Engineer: What is the target?

Analyst: A glutaredoxin from an unclassified Caudoviricetes virus. The site spans several helices and the loops beside them.

Engineer: The target sequence is: MCYTLRADALFFMFEIYSKTGCGYCDRLMEFMDSRGIEYTEKKLGEDFIVEEFVNTFGRGSTFPRVKHDGELIGGMRETVLFLKQNNYV

The starting nanobody, numbered sequentially rather than by an antibody scheme, is: QVQLQESGGGLVQAGSSLRLACAATGSSVSDYDMGWYRQAPGKQRGMVAIIMFLGITFYADSVKGRFTISRDNAKNTVYLQMNSLKPEDTATYYCHAENERAYGLDGTEAEYWGQGTQVTVSS

The predicted pose of the binder on its target:
């Protein structure tokens, strides 16, 4: 059973770590919206700070960073490849 | 560094077609996500079309079904085929190149623009 009795639906969903002014972030979310793929957006300065981003993803990481069911997929290119390989597109 | 040069703009009547080309030098277009943006006087520059990794494309709603972006790696060139042109498509069209480094915490030179080519569509 992929569902639990709690609001843990985020475990079956994508989490997108974004920032304002990130064109890749905007395009990824638009792409996923158009395909009906659910995700949660976490935005820099609203949902996390720079230190948290660095601690989670490493210094030098770029936006977006994407997790699926709690596991890091990577950035834009890794996410697009993941979607194709797993038949979301 | 990549340098981008647009061509193919002009004055056409509504309903006509134009093909824009963006020739790149200094780097391969395959190292970038390539796009076309446009800006009409008094308006903000807006995305028209983008071609990304594995040939995945994005289009503004206003151009879907009429415009097609493509990439020819052998010619190091990106094209925008514009069909069924409307007066509202009148704008300066800019070629754009970027990669993920444009979106780091330490944003540095990772996006590039052409000088633009004018497209004017008369009714």
């Amino acid at each position: 059973m992929c569902y639990t009795l709690r609001a843990d639906a985020l475990f079956f969903m994508f989490e997108i770590y974004s920032k304002t002014g990130c064109g890749y972030c905007d395009r990824l979310m638009e792409f996923m919206d158009s395909r009906g793929i659910e995700y949660t957006e976490k935005k820099l300065g609203e949902d996390f700070i720079v230190e948290e981003f660095v601690n989670t993803f490493g210094r030098g990481s770029t936006f977006p960073r994407v997790k699926h069911d709690g596991e890091l997929i990577g950035g834009m290119r890794e996410t697009v490849l993941f979607l194709k390989q797993n038949n979301y597109v | 560094q990549v340098q981008l040069q647009e061509s193919g703009g002009g004055l056409v009547q509504a309903g006509s077609s134009l093909r824009l080309a963006c020739a790149a030098t200094g780097s391969s277009v395959s190292d970038y996500d390539m796009g076309w943006y446009r800006q009409a006087p008094g308006k903000q520059r807006g995305m028209v079309a983008i071609i990304m990794f594995l040939g995945i494309t994005f289009y503004a709603d206003s151009v879907k079904g009429r415009f097609t972006i493509s990439r020819d790696n052998a010619k190091n060139t990106v094209y925008l085929q514009m069909n069924s042109l409307k007066p509202e498509d009148t704008a300066t069209y800019y070629c754009h190149a970027e990669n993920e480094r444009a979106y780091g915490l330490d944003g540095t030179e990772a996006e590039y623009w052409g000088q633009g080519t004018q497209v004017t569509v008369s009714s």

Analyst: Every structure and binding outcome here comes from computation, not experiment. Each variant is compared with the parent, the best design so far.

Engineer: Binder Ile56 rests against target Val80, and binder Arg101 grazes target Thr62. What's the verdict on changing both to Lys?

Analyst: Unfavourable, with much weaker predicted binding and no reliable pose. A charge may suit the greasy Val80 surface poorly, though either substitution could be responsible.

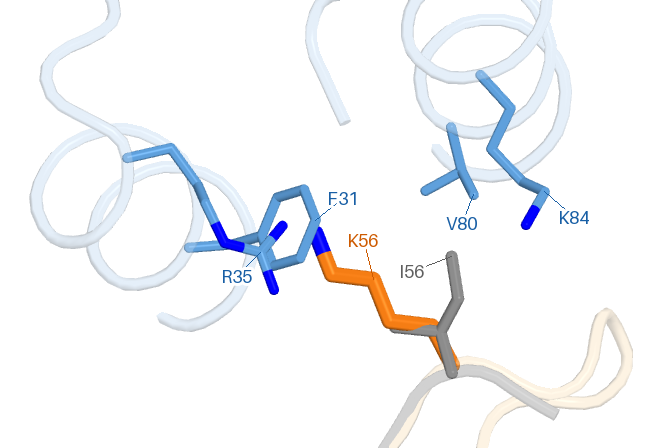
Ile56 to Lys, overlaid on the parent's pose near target Phe31 and Val80, with the old side chain gray, the new orange and target residues blue. The close-ups each come from a single predicted structure, whose polar contacts are dashed; the description keeps to bonds found in a majority of the models.

Engineer: Binder Asn99 brushes target Tyr24. Binder Tyr103 lies against target Cys22, Gly23, Tyr24 and Phe63, hydrogen-bonding backbone to backbone with Phe63. Would I regret changing both to Val?

Analyst: Probably; predicted binding gets worse, and the placement is uncertain. Valine may be too small to replace the ring.

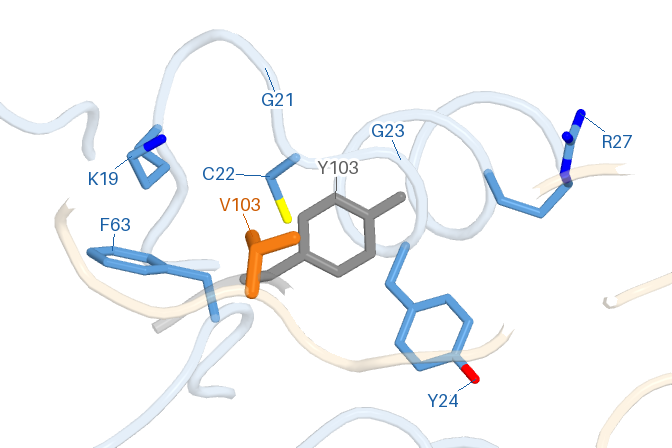
Tyr103 to Val near target Cys22, Tyr24 and Phe63.

Engineer: Binder Asp33 contacts and hydrogen-bonds to target Tyr24; binder Leu54 skims target Leu81 and Lys84. How do Asp33 to Gln and Leu54 to Met affect the favourability of binding?

Analyst: It is predicted to go down. With no dependable pose, the cause is unclear.

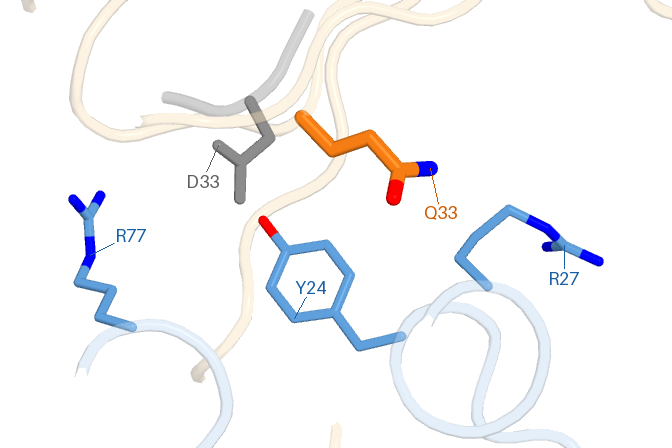
Asp33 to Gln near target Tyr24 and Arg27.

Engineer: Binder Phe53 leans on target Arg77, and binder Tyr103 on the target's Cys22 patch. What is expected from Phe53 to Tyr with Tyr103 to Phe?

Analyst: Probably diminished binding, with no settled pose modelled. One ring gains a hydroxyl and the other loses one; their effects can't be separated.

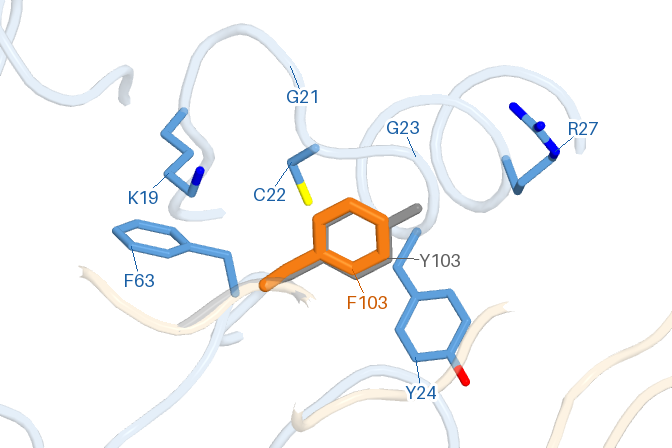
Tyr103 to Phe near target Cys22, Tyr24 and Phe63.

Engineer: Classify binder Phe53 to Ile alone, at that same contact with target Arg77.

Analyst: Affinity-reducing, by prediction, and the pose is uncertain. A flat, nonpolar ring may fit along the arginine better than a branched chain.

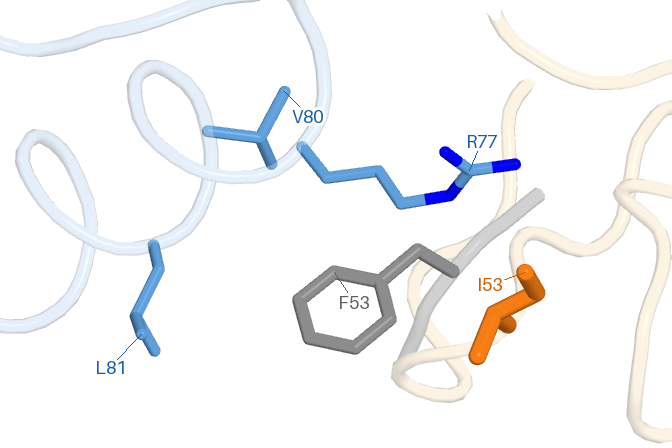
Phe53 to Ile near target Arg77, Val80 and Leu81.

Engineer: Binder Leu54 only skims target Leu81 and Lys84, and binder Glu111 has no lasting contact. Do Leu54 to Trp and Glu111 to Arg reduce affinity?

Analyst: No, predicted affinity increases, and this becomes the parent. Trp54 settles against target Met76 and Val80, while Arg111 makes no stable contact. Binder Tyr103 gains a hydrogen bond to target Arg27, though some packing elsewhere is lost. The larger ring may cover the nonpolar surface better.

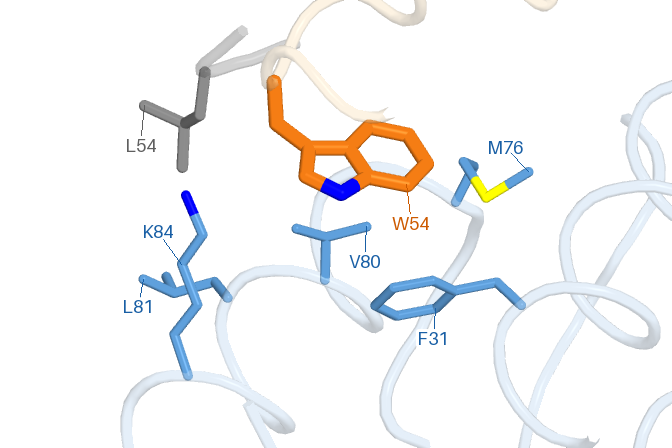
Leu54 to Trp near target Met76, Val80 and Leu81.

Engineer: What's the verdict on returning binder Trp54 to Leu, taking its ring off target Met76 and Val80?

Analyst: Neutral. Predicted binding is about unchanged, so Trp54 stays. Leu54 meets target Lys84, while binder Met52 and Phe53 pick up target Met76 and Leu81, perhaps compensating. Arg111 may therefore have contributed to the earlier gain, though its contacts don't explain how.

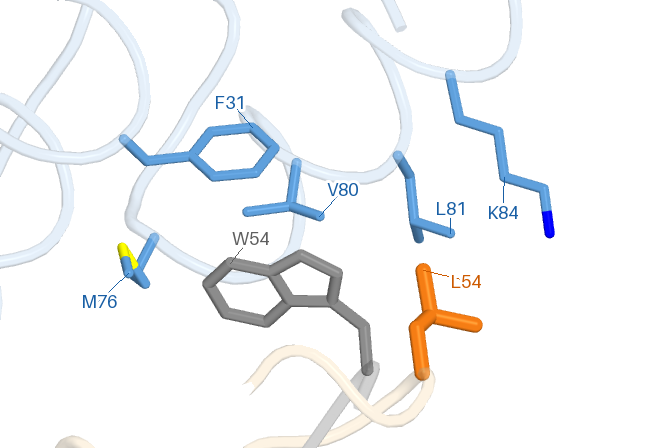
Trp54 to Leu near target Met76, Val80 and Lys84.

Engineer: Binder Ile56 now sits against target Phe31. Would I regret Ile56 to Leu?

Analyst: Not really; predicted binding is about the same, and the parent stands. Leucine keeps that contact, presumably because it is similarly sized and nonpolar.

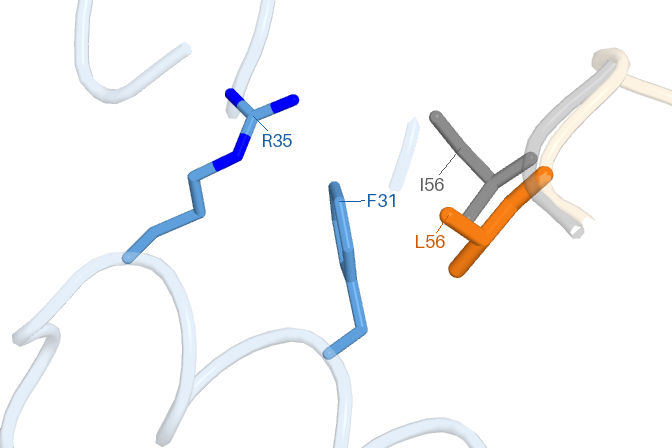
Ile56 to Leu near target Phe31 and Arg35.

Engineer: Binder Phe58 touches target Arg27 and Glu30. Binder Tyr103 covers target Cys22 to Tyr24 and hydrogen-bonds to Arg27 and Phe63. How do Phe58 to Lys and Tyr103 to Val affect favourability?

Analyst: It falls sharply in the prediction, leaving no credible pose. Two rings go at once, and lysine may be repelled by target Arg27.

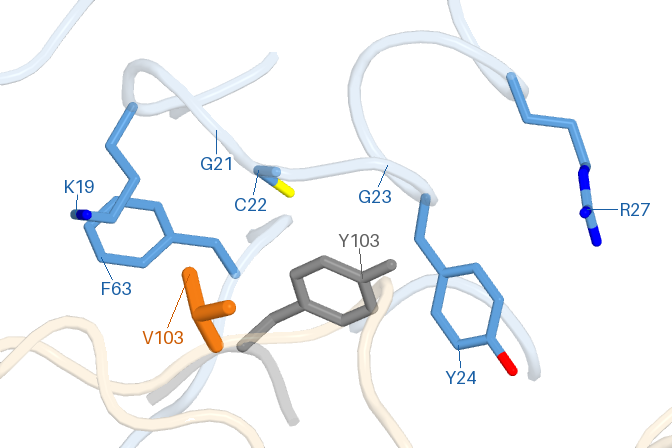
Tyr103 to Val near target Tyr24, Arg27 and Phe63.

Engineer: Binder Ala110 has no steady contact with the target. What is expected from Ala110 to Gly?

Analyst: Probably improved binding, and Gly110 is carried forward. It makes no steady contact either, so contacts offer no explanation. Glycine might let the CDR3 loop bend more comfortably.

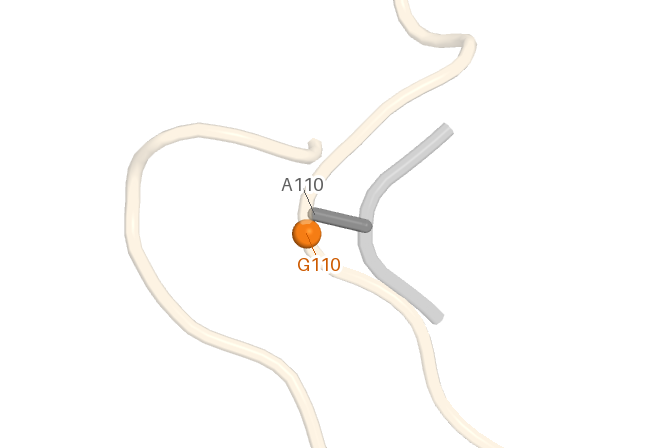
Ala110 to Gly, with no target residue close enough to draw.

Engineer: Binder Gly104's backbone hydrogen-bonds to target Lys19, and binder Leu105 nestles against target Val50 and Phe63. Classify Gly104 to Leu with Leu105 to Tyr.

Analyst: Predicted to be affinity-reducing. Leu104 touches target Gly60 and Thr62 but loses the Lys19 bond. Tyr105 adds target Phe53, Val54 and Arg59, plus a backbone bond to Ser61. The added bulk may strain the loop despite the extra contacts.

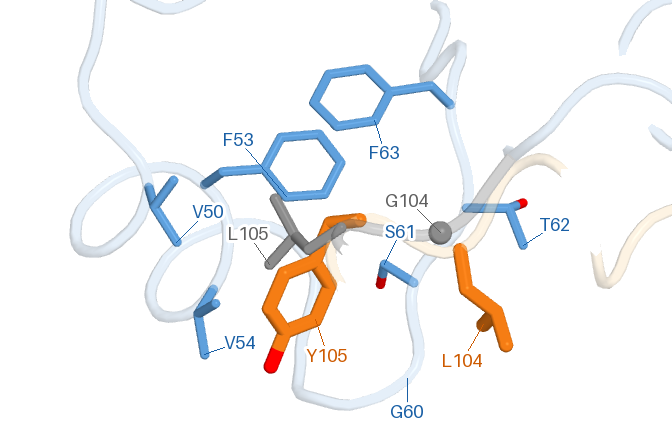
Gly104 to Leu and Leu105 to Tyr near target Val50, Thr62 and Phe63.

Engineer: Binder Asp33 still contacts and hydrogen-bonds to target Tyr24, which binder Asn99 brushes. Do Asp33 to Val and Asn99 to Ile reduce affinity?

Analyst: No, predicted affinity rises greatly, giving a new parent. Val33 rests on target Tyr24 without the hydrogen bond, and Ile99 only grazes it. Binder Met52 shifts from target Tyr24 to Phe31 and Val80, while binder Phe53 trades Val80 for Tyr24. Nonpolar neighbours may suit that tyrosine, but neither substitution earns the credit alone.

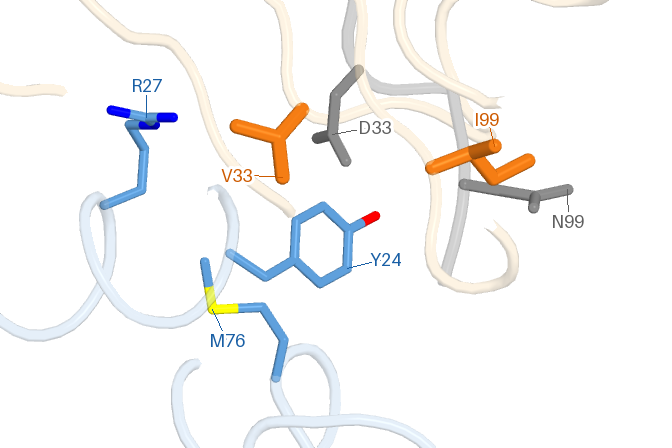
Asp33 to Val and Asn99 to Ile near target Tyr24 and Met76.

Engineer: Binder Ile56 now touches target Phe31, Val80, Lys84 and Val89. Binder Tyr103 still covers target Cys22 to Tyr24 and bonds to Phe63. What's the verdict on Ile56 to Leu with Tyr103 to Val?

Analyst: Unfavourable, with far weaker predicted binding. Leu56 just reaches target Val80 and Lys84; Val103 merely brushes target Thr62 and Phe63, without the backbone bond. Leu56 is tolerated in an earlier parent, so Val103 is the likelier cause, although position 56 is now more enclosed.

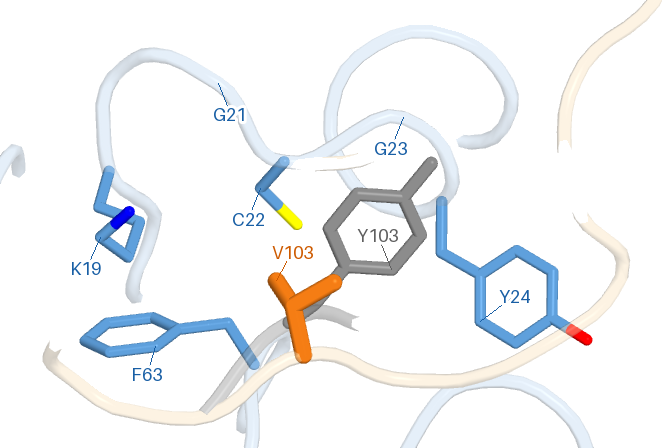
Tyr103 to Val near target Cys22, Tyr24 and Phe63.

Engineer: Binder Phe53 contacts target Tyr24, Met76 and Arg77, and binder Ile56 the target's Phe31 and Val80 patch. Would I regret Phe53 to Leu with Ile56 to Glu?

Analyst: Probably; predicted binding gets much worse, with no trustworthy pose. Losing a ring and putting charge on a largely nonpolar patch could both hurt.

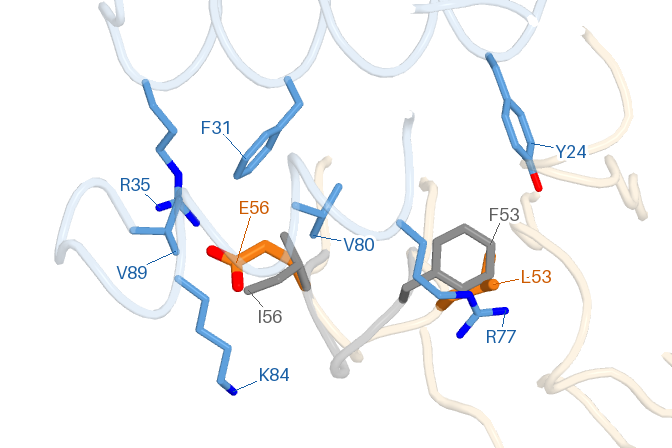
Phe53 to Leu and Ile56 to Glu, overlaid on the parent's pose near target Tyr24, Phe31, Arg77 and Val80.

Engineer: Binder Ser30 grazes target Arg77, and binder Ile56 occupies that same patch. How do Ser30 to Asp and Ile56 to Thr affect favourability?

Analyst: It is predicted to drop steeply, and the pose is unresolved. Threonine may be too small and polar there, though Asp30 could share the blame.

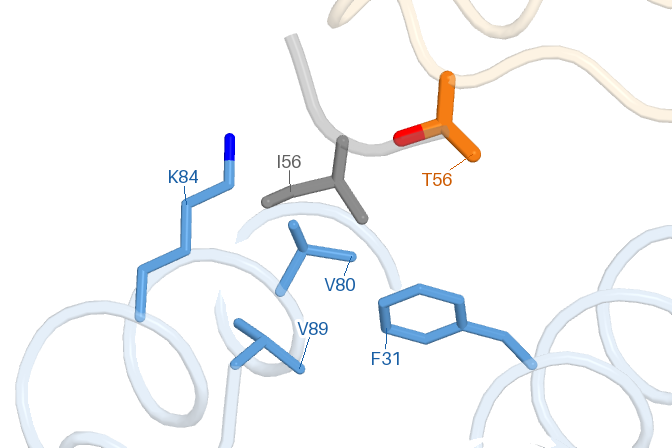
Ile56 to Thr near target Phe31, Val80 and Val89.

Engineer: Binder Ile50 lies against target Arg27, and binder Arg111 now brushes target Gly21. What is expected from Ile50 to Asp with Arg111 to Thr?

Analyst: Probably much diminished binding, without a reliable pose. Aspartate might pair with arginine, but it gives up nonpolar packing, and losing Arg111 may also matter.

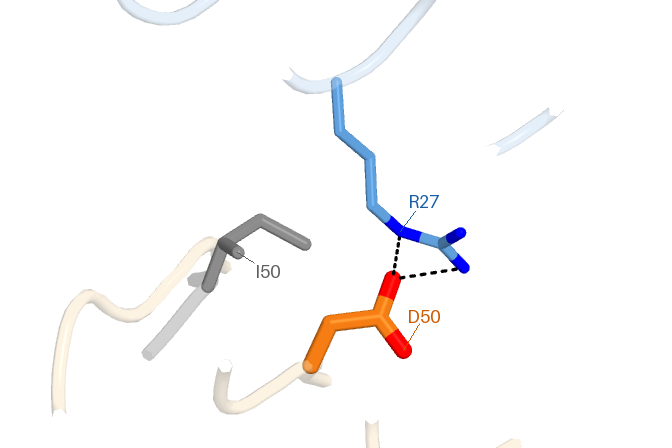
Ile50 to Asp near target Arg27.

Engineer: Which design is best overall?

Analyst: The one carrying Val33, Trp54, Ile99, Gly110 and Arg111. It has a confidently modelled interface and is predicted to bind far better than the start.

Its sequence is: QVQLQESGGGLVQAGSSLRLACAATGSSVSDYVMGWYRQAPGKQRGMVAIIMFWGITFYADSVKGRFTISRDNAKNTVYLQMNSLKPEDTATYYCHAEIERAYGLDGTEGRYWGQGTQVTVSS

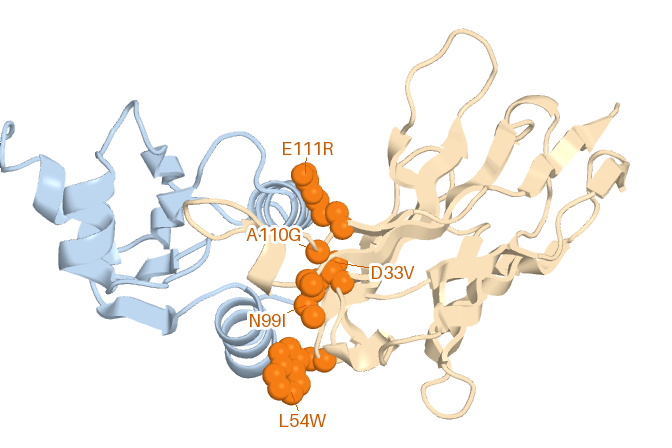
The final complex, with the target pale blue, the binder pale orange and side chains that differ from the start as orange spheres.

Engineer: What does this target want from a binder?

Analyst: The predictions favour nonpolar coverage of the target's Phe31, Arg77 and Val80 region by binder Met52, Phe53, Trp54, Ile56 and Phe58. Binder Val33 suits target Tyr24, and binder Ile50 suits target Arg27.

In CDR3, they favour Tyr103 over target Cys22 to Tyr24, with its backbone bonded to target Phe63, followed by small Gly104 and nonpolar Leu105. Binder Glu98 forms a salt bridge with target Arg27, and binder Glu100 hydrogen-bonds to target Tyr24 and Thr62, though neither is varied here.

They disfavour losing the ring at binder position 53. On the evidence of paired substitutions only, they also disfavour shrinking 103, enlarging 104 and 105 together, and placing charged or polar side chains at 50, 56 or 58.